# Nanobody recognition of a DUF3572 family protein

The target is a DUF3572 family protein from Paracoccaceae, possibly a single domain of it: MKNPGKPPVYGREAAETLGAQALEWLAGDPERLTGFLGASGLSPRELMTRASDPAILGAILDHLMTSDDLVMAFCDAMGLSYLAPQAARAVLPGGETWHWT

The starting nanobody, numbered sequentially along its chain, is: QVQLQESGGGLVQPGGSLTLSCAASGYTPNIIISGWFRQAPGKENEGVAAIIVRTGLITYADSVKGRFTISRDNAKDTVYLRMNSLKPEDTAIYYCASVKVEPRVGLINYYWGQGTQVTVSS

Backbone model:
Amino acid sequence: MKNPGKPPVYGREAAETLGAQALEWLAGDPERLTGFLGASGLSPRELMTRASDPAILGAILDHLMTSDDLVMAFCDAMGLSYLAPQAARAVLPGGETWHWT
Amino acid sequence: QVQLQESGGGLVQPGGSLTLSCAASGYTPNIIISGWFRQAPGKENEGVAAIIVRTGLITYADSVKGRFTISRDNAKDTVYLRMNSLKPEDTAIYYCASVKVEPRVGLINYYWGQGTQVTVSS
């Protein structure tokens, strides 16, 4: 981890903001966004309808954290602690109750 | 900051065709998804088609698969819905929609056109 520090603390609004930033970052690279849609089972129509849904934003952060390379690239691009996605994810609605289709 | 303008609606007979257009103006960078919704009298809003701007990945509602085609002209910031084999059930107001994400503030904005009426009647 390139930027270890004390864990950031996220409120719900700040966590949703981070999720939205992650969505935009993924959408800037066709392979990254396609990877998320494939892994999540979401269609473009579903993403269009639910892009601001906190559960979807949490799933985006989960996807980032599946690969050290992916999460580090995002955090480096945003100037964030490498602990930020995990901290934000913890305050967003249930990834474990989400069933990908 | 983004305005969407639909055009191309009208009255058409069953089996006919129409093409809707949606031109985006204003500050259009960071639009990530464009699509079409429709609302028929007495029914809930239905997502008809969506396209991911940068990949071209597309999905359709089951009710329109094989009859409707979405496309996007990135140079003109315009999305199209080509509607063939129209049925009375396709009668609705059709709305263009776009999803934009503001990276600095992490704000997800939805933009909607004013809607264009499509009427399929004999």

All structures here are predictions, and every statement about binding is inferred from them rather than measured.

(1) V101I+V105T is predicted to improve binding and becomes the incumbent. Both swaps lie in CDR3. The binder's V101 rests against the target's helical residues L23 and E24, and isoleucine, one carbon larger, keeps both while reaching A20. At binder position 105, valine only grazes the target's T17, and threonine grazes T17 and Q21. Elsewhere, the binder's F37 and Y110 gain contact with the target's T49, and some hydrogen bonds rearrange. Fuller nonpolar packing at 101 is a plausible cause, though neither swap is tested alone.

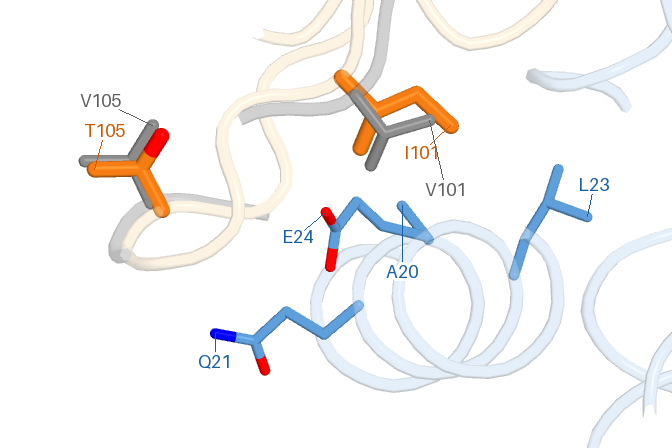
V101I+V105T beside the target's A20, Q21, L23 and E24, with old side chains in gray, new ones in orange and target residues in blue. Dashes in these pictures mark polar contacts in a single prediction; the description keeps to bonds found in a majority of the models.

(2) With R54L+T105H, computed binding goes down sharply. In the incumbent, R54 of CDR2 forms a salt bridge with the target's E24 and lies against G28. Leucine touches the target's G28, D29 and P30 but has no charge to offer E24. The binder's H105 remains peripheral, and its I101 loses the target's A20. The added nonpolar contact probably fails to repay the lost ion pair, although histidine may share the cost.

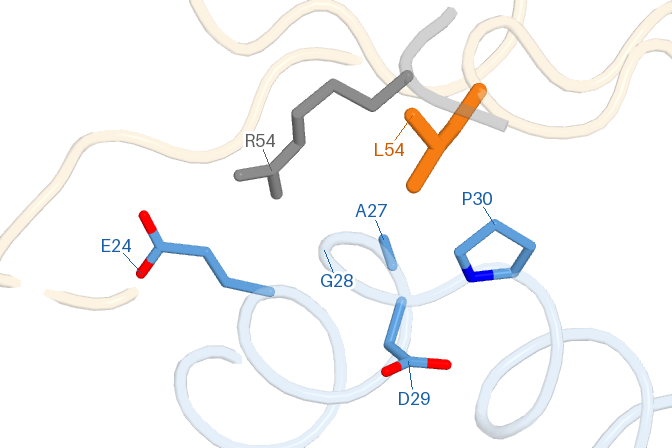
R54L near the target's E24, A27, G28, D29 and P30.

(3) I101Y+T105G ranks lower than the incumbent. Tyrosine at binder position 101 keeps the target's A20 and E24 but trades the nonpolar L23 for the polar Q21. The binder's G105 makes a backbone hydrogen bond to the target's T17, while its P103 loses both a backbone hydrogen bond to Q21 and contact with E24. The ring may be too bulky to sit where isoleucine does without displacing the loop.

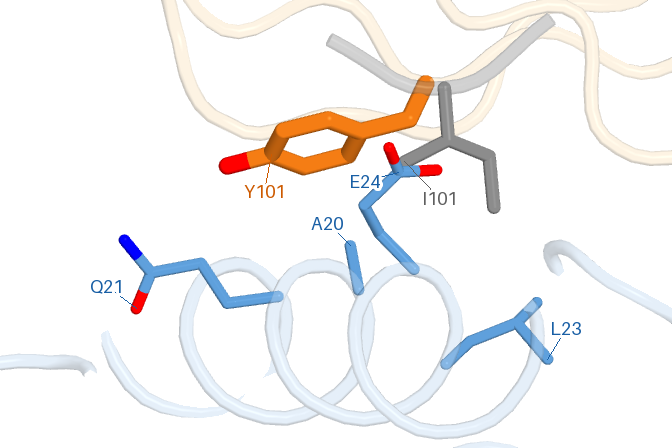
I101Y beside the target's A20, Q21, L23 and E24.

(4) G106T+Y110F is predicted to bind far more weakly. The mutant cannot be placed reliably on the target, so only the old contacts offer clues. The binder's G106 lies at the fringe of the target's T17, A20 and Q21. Its Y110, also in CDR3, rests against the target's M48, T49 and S52 and hydrogen-bonds to the A51 backbone and to both backbone and side chain of S52. Phenylalanine lacks the hydroxyl, and threonine restricts a backbone that glycine leaves flexible; either could matter.

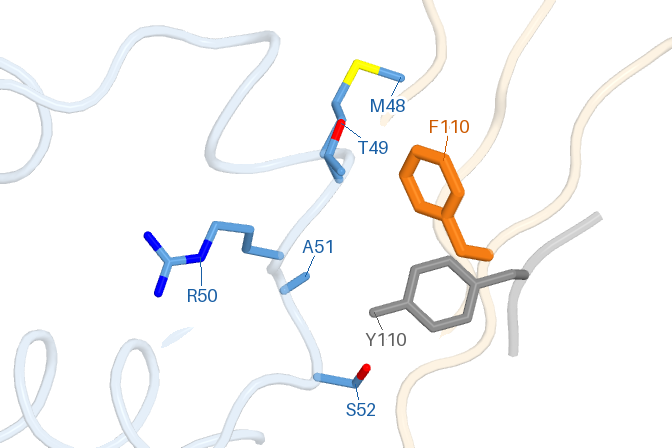
Y110F with the target's M48, T49, R50, A51 and S52.

(5) Y110P impairs predicted binding. Proline makes no lasting contact with the target, giving up tyrosine's packing and its hydrogen bonds to the target's A51 and S52. A new bond from the binder's R54 to the target's G28 backbone does not make up the difference. This single swap suggests that Y110 contributes, yet the penalty is smaller than in mutant 4, which casts suspicion on G106T there.

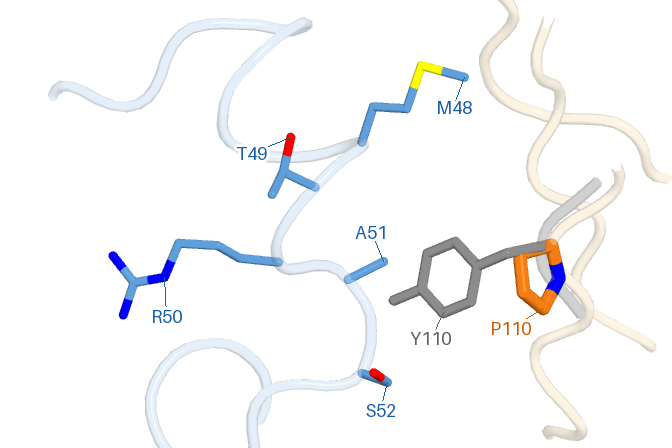
Y110P with the target's M48, T49, R50, A51 and S52.

(6) Computed binding goes down with I101Y alone. As in mutant 3, the ring leaves the target's L23 for Q21, and the binder's P103 loses its hold on Q21 and E24. New hydrogen bonds elsewhere, including one from the binder's N30 to the target's E24, do not compensate. Tyrosine is thus enough to lower the ranking without T105G, and the site appears to prefer a compact aliphatic side chain.

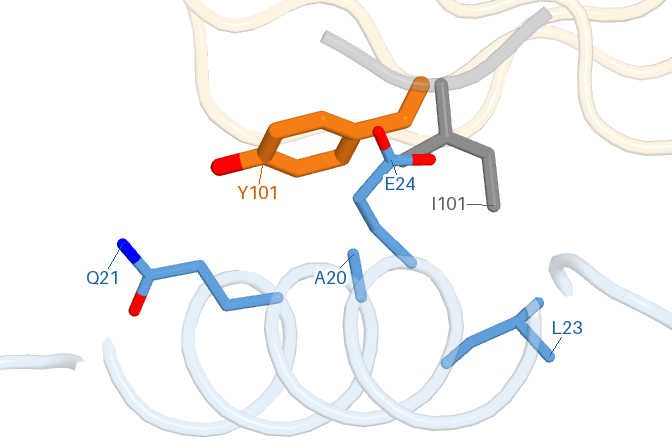
I101Y as a single swap, with the target's A20, Q21, L23 and E24.

(7) T55V ranks higher and is carried forward as the new incumbent. Threonine at this CDR2 position touches only the target's P30, whereas valine lies against G28, D29 and P30, the turn between two helices. The side chains are nearly identical in shape, with a methyl replacing a hydroxyl. Since that hydroxyl makes no hydrogen bond to the target, the swap probably adds nonpolar contact at little cost.

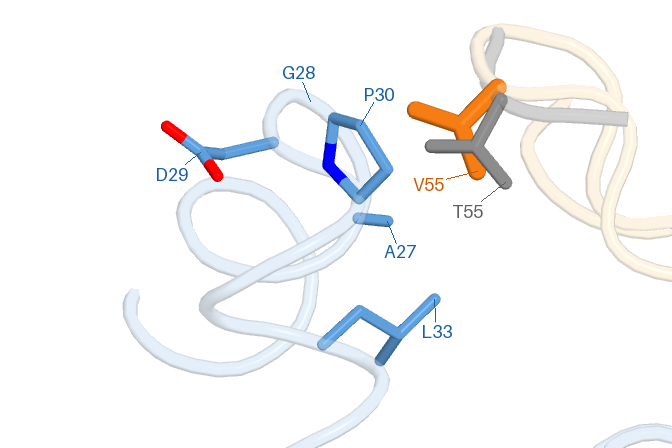
T55V beside the target's A27, G28, D29, P30 and L33.

(8) S34L is predicted to bind more weakly. Serine and leucine at this CDR1 position both merely brush the target's M48, so the larger residue gains nothing directly. The binder's framework loses F37's contacts with the target's M48 and T49 and Y60's backbone hydrogen bond to R45, although the binder's L57 and A61 gain contacts. The added bulk seems to shift how the two proteins sit together.

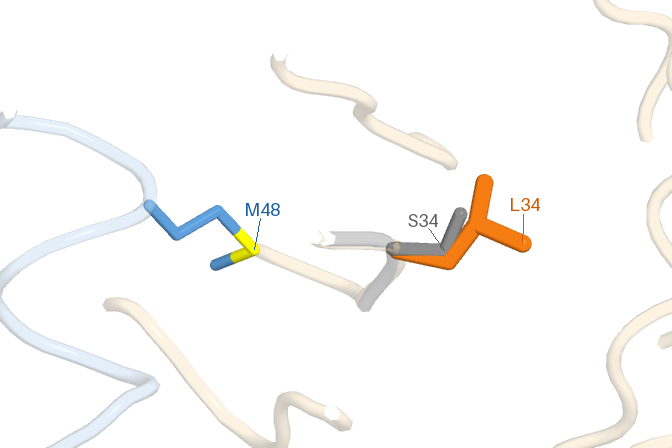
S34L near the target's M48.

(9) G106R+Y110F ranks far lower. The binder's R106 reaches the target's T17, and its L107 gains E13 and T17, but F110 retains only a glancing contact with M48. The binder also loses the R54 salt bridge, I101's contact with the target's L23 and P103's hydrogen bond to Q21. CDR3 appears to be drawn toward T17 at the expense of established contacts. As in mutant 4, the two swaps cannot be separated.

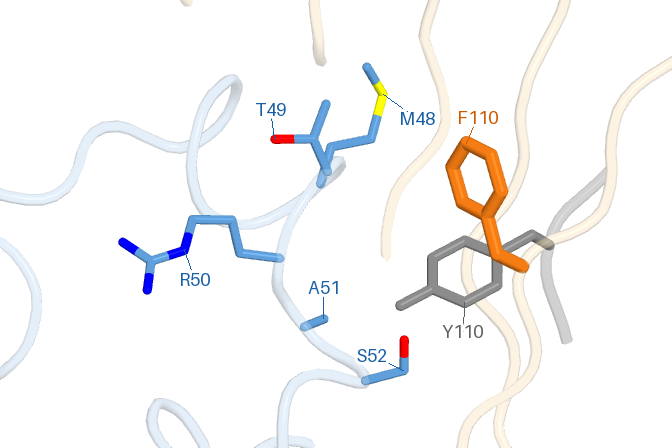
Y110F, from the G106R+Y110F mutant, with the target's M48, T49, R50, A51 and S52.

(10) N109D leaves computed binding essentially unchanged, and the incumbent stays. Neither asparagine nor aspartate at this CDR3 position holds a persistent contact with the target. The binder's I32 gains the target's L23, while its W112 loses T49. Although it sits beside Y110, position 109 tolerates the added charge, presumably because it lies outside the contact surface.

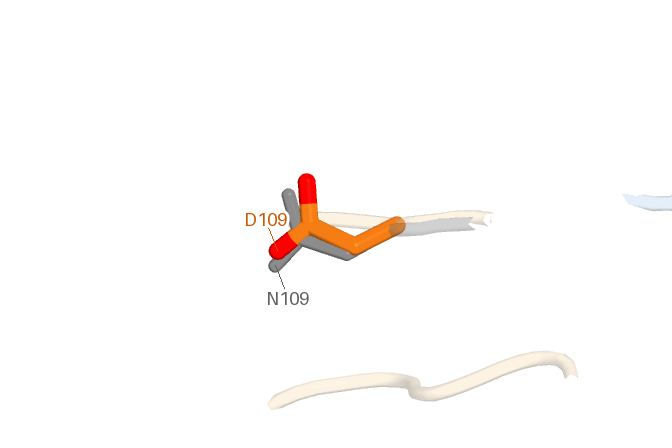
N109D, with no target residue close enough to be drawn.

(11) S34Y+R54Y is predicted to impair binding severely. The binder's Y34, like serine, hardly reaches the target's M48. Its Y54 gives up the salt bridge to the target's E24 and only skims A27, G28 and P30. The binder's A50 also loses the target's M48, and its V55 loses G28. Bulk at 34 and lost charge at 54 both echo earlier setbacks, and both may contribute.

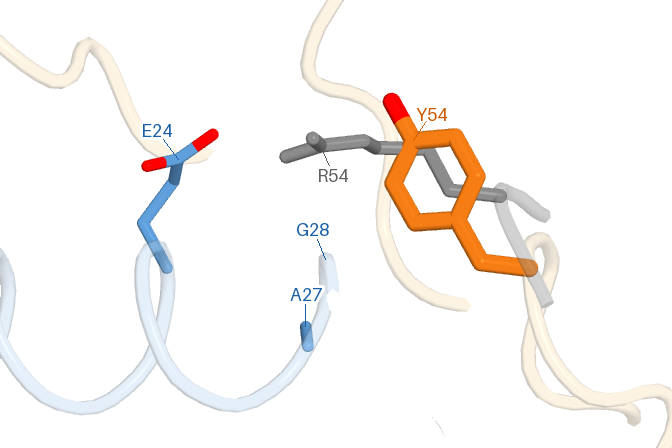
R54Y near the target's E24, A27 and G28.

(12) Computed binding goes down steeply with G35K. The binder's G35, in CDR1, is just within reach of the target's M48, and the lysine mutant yields no dependable bound arrangement. The binder's I33, F37, A50 and V99 all surround that methionine. A long, charged side chain would probably crowd this nonpolar pocket or disturb the nanobody's fold.

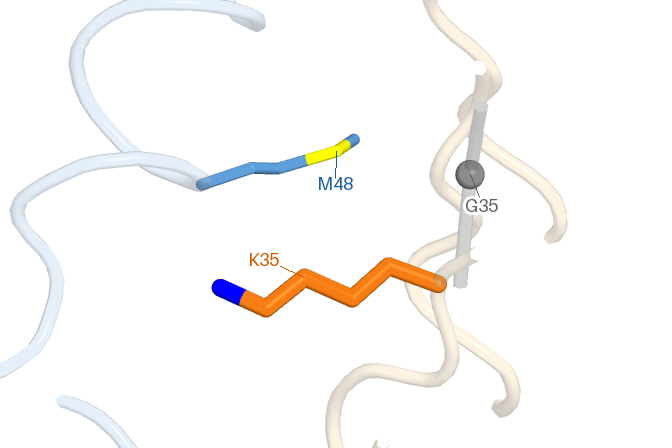
G35K near the target's M48.

(13) P103L ranks lower. Leucine at this CDR3 position keeps proline's backbone hydrogen bond to the target's Q21 and its contact with E24, and adds packing against Q21 and M78. The binder's W112 loses the target's T49, but that also happens without penalty in mutant 10. The contacts therefore do not explain the result; proline may help by holding the loop in shape.

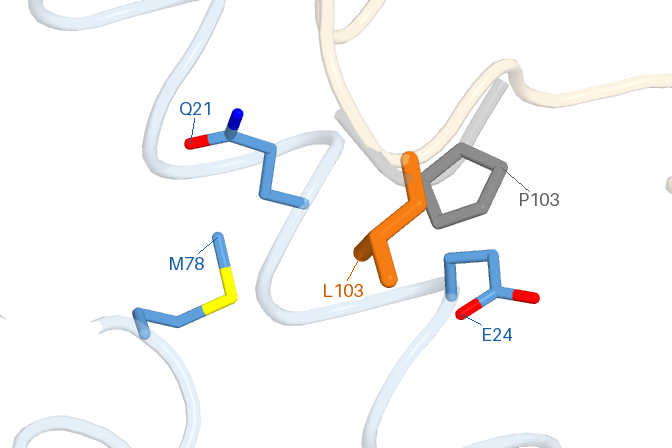
P103L beside the target's Q21, E24 and M78.

(14) R54A+T105D is predicted to bind more weakly. Alanine at binder position 54 cannot reach the target's E24 and scarcely touches A27 and G28, while the binder's D105 stays as peripheral as threonine. The binder's A50 and Y110 also lose contact with the target's M48. Leucine, tyrosine and alanine at 54 all accompany a decline, which points to the salt bridge, though each comes with a second swap.

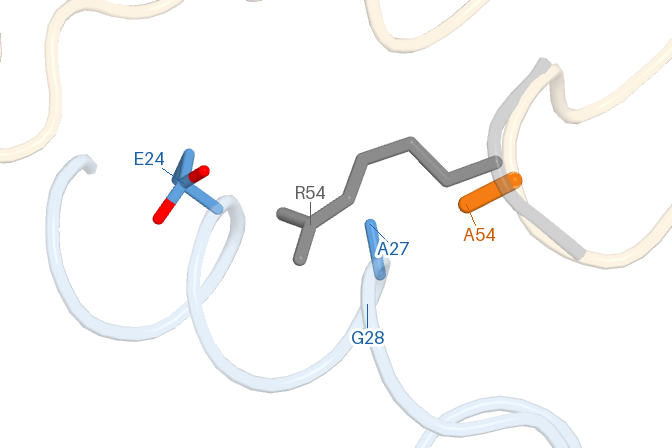
R54A near the target's E24, A27 and G28.

(15) I33P+V55D ranks far below the incumbent. No trustworthy complex emerges for this mutant. In the incumbent, I33 of CDR1 lies against the target's L47 and M48, and V55 covers the target's G28, D29 and P30. Proline could distort the CDR1 backbone, while aspartate would bring a negative charge close to the target's D29. Either could account for the drop.

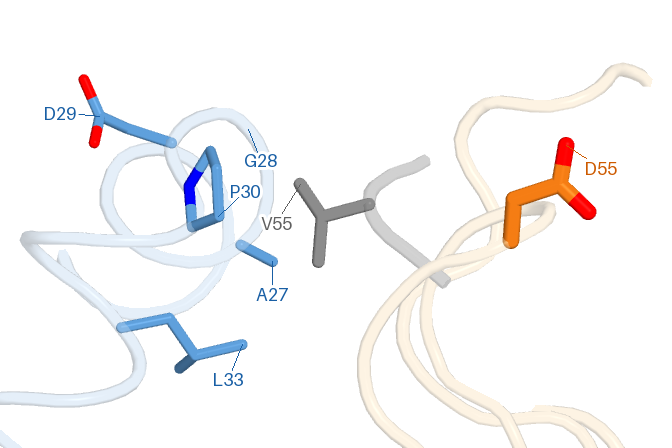
V55D, with the mutant laid onto the earlier design's pose, near the target's A27, G28, D29, P30 and L33.

(16) With V55Y+G106E, computed binding goes down heavily. The binder's Y55 touches the target's P30 and L33 but leaves G28 and D29. Its E106 packs against the target's Q21 and hydrogen-bonds to it. Meanwhile, the binder loses the R54 salt bridge, L57's contact with the target's L33 and Y60's backbone bond to R45. The large ring may displace its CDR2 neighbors, but this is also another large decline in a mutant lacking G106.

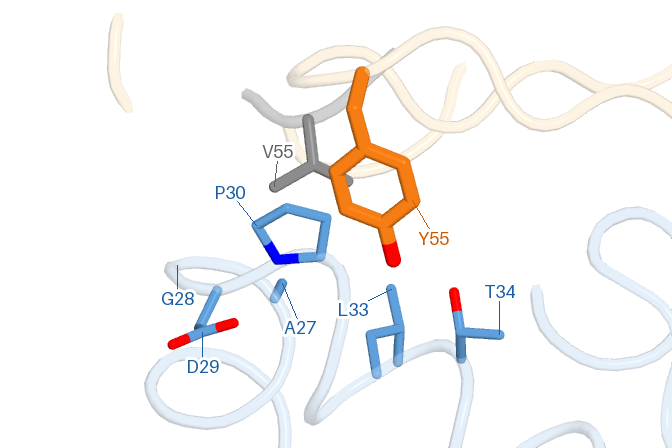
V55Y beside the target's G28, D29, P30, L33 and T34.

(17) I52V+L57I is predicted to bind more tightly and takes over as the incumbent. Both CDR2 residues keep their partners: V52 meets the target's L33 and P44, and I57 meets L33. The gains are in CDR1, where the binder's I32 reaches the target's L23 and its I33 reaches P44. Trimming one side chain and rebranching the other may let the surfaces settle closer, although the share of each swap is unknown.

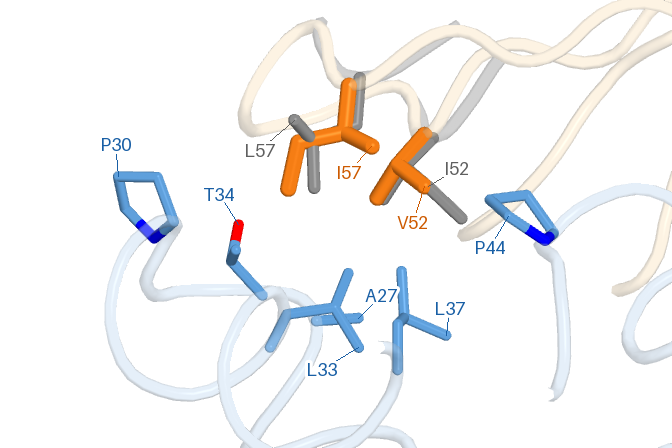
I52V+L57I with the target's P30, L33, T34, L37 and P44.

(18) I33L+Y110H ranks about level with the incumbent, which is retained. Leucine at binder position 33 preserves isoleucine's contacts with the target's P44, L47 and M48. The binder's H110 loses tyrosine's hydrogen bonds to the target's A51 and S52, but bonds to the M48 backbone and rests against T49. A different polar ring thus seems able to serve here, at least alongside I33L.

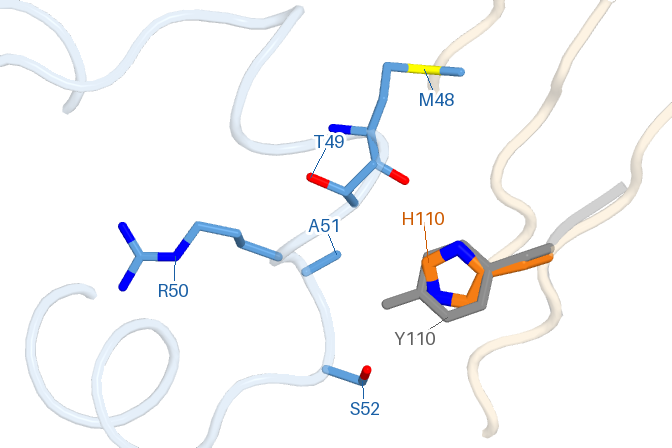
Y110H with the target's M48, T49, R50, A51 and S52.

The best design overall is mutant 17, which carries I52V+T55V+L57I+V101I+V105T. It ranks far higher than the starting nanobody, and its interface is predicted with confidence.

Its sequence is: QVQLQESGGGLVQPGGSLTLSCAASGYTPNIIISGWFRQAPGKENEGVAAIVVRVGIITYADSVKGRFTISRDNAKDTVYLRMNSLKPEDTAIYYCASVKIEPRTGLINYYWGQGTQVTVSS

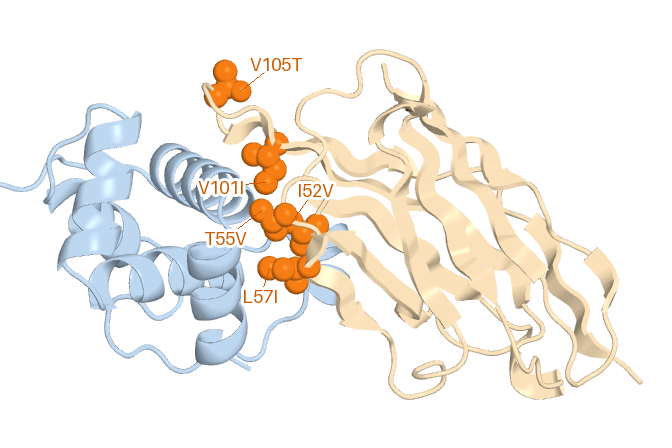
The whole final complex, with the target in pale blue, the binder in pale orange and side chains that differ from the start as orange spheres.

The predictions favor compact aliphatic side chains fitted closely to this target's helices. On the binder, these are isoleucine at 101 against the target's A20, L23 and E24; valine at 55 against G28, D29 and P30; and valine at 52 with isoleucine at 57 against L33. The target's M48 is enclosed by the binder's F37, A50, V99 and an isoleucine, or apparently a leucine, at 33.

Polar contacts complete the modelled interface. The predictions favor arginine at binder position 54 opposite the target's E24, and a ring capable of hydrogen bonding at 110, tyrosine or perhaps histidine, beside the target's M48 to S52. The binder's backbone bonds to the target's R45 through G47 and Y60, and to Q21 through P103 and R104.

The predictions disfavor enlarging the binder's S34 or G35, placing tyrosine at 101, and giving up P103 for leucine or Y110 for proline. Replacing G106, or putting aspartate or tyrosine at 55, also looks risky, though that evidence comes only from paired swaps. Additional contacts do not ensure better computed binding: the mutants that rank higher make small changes in shape and polarity while preserving the core of the interface.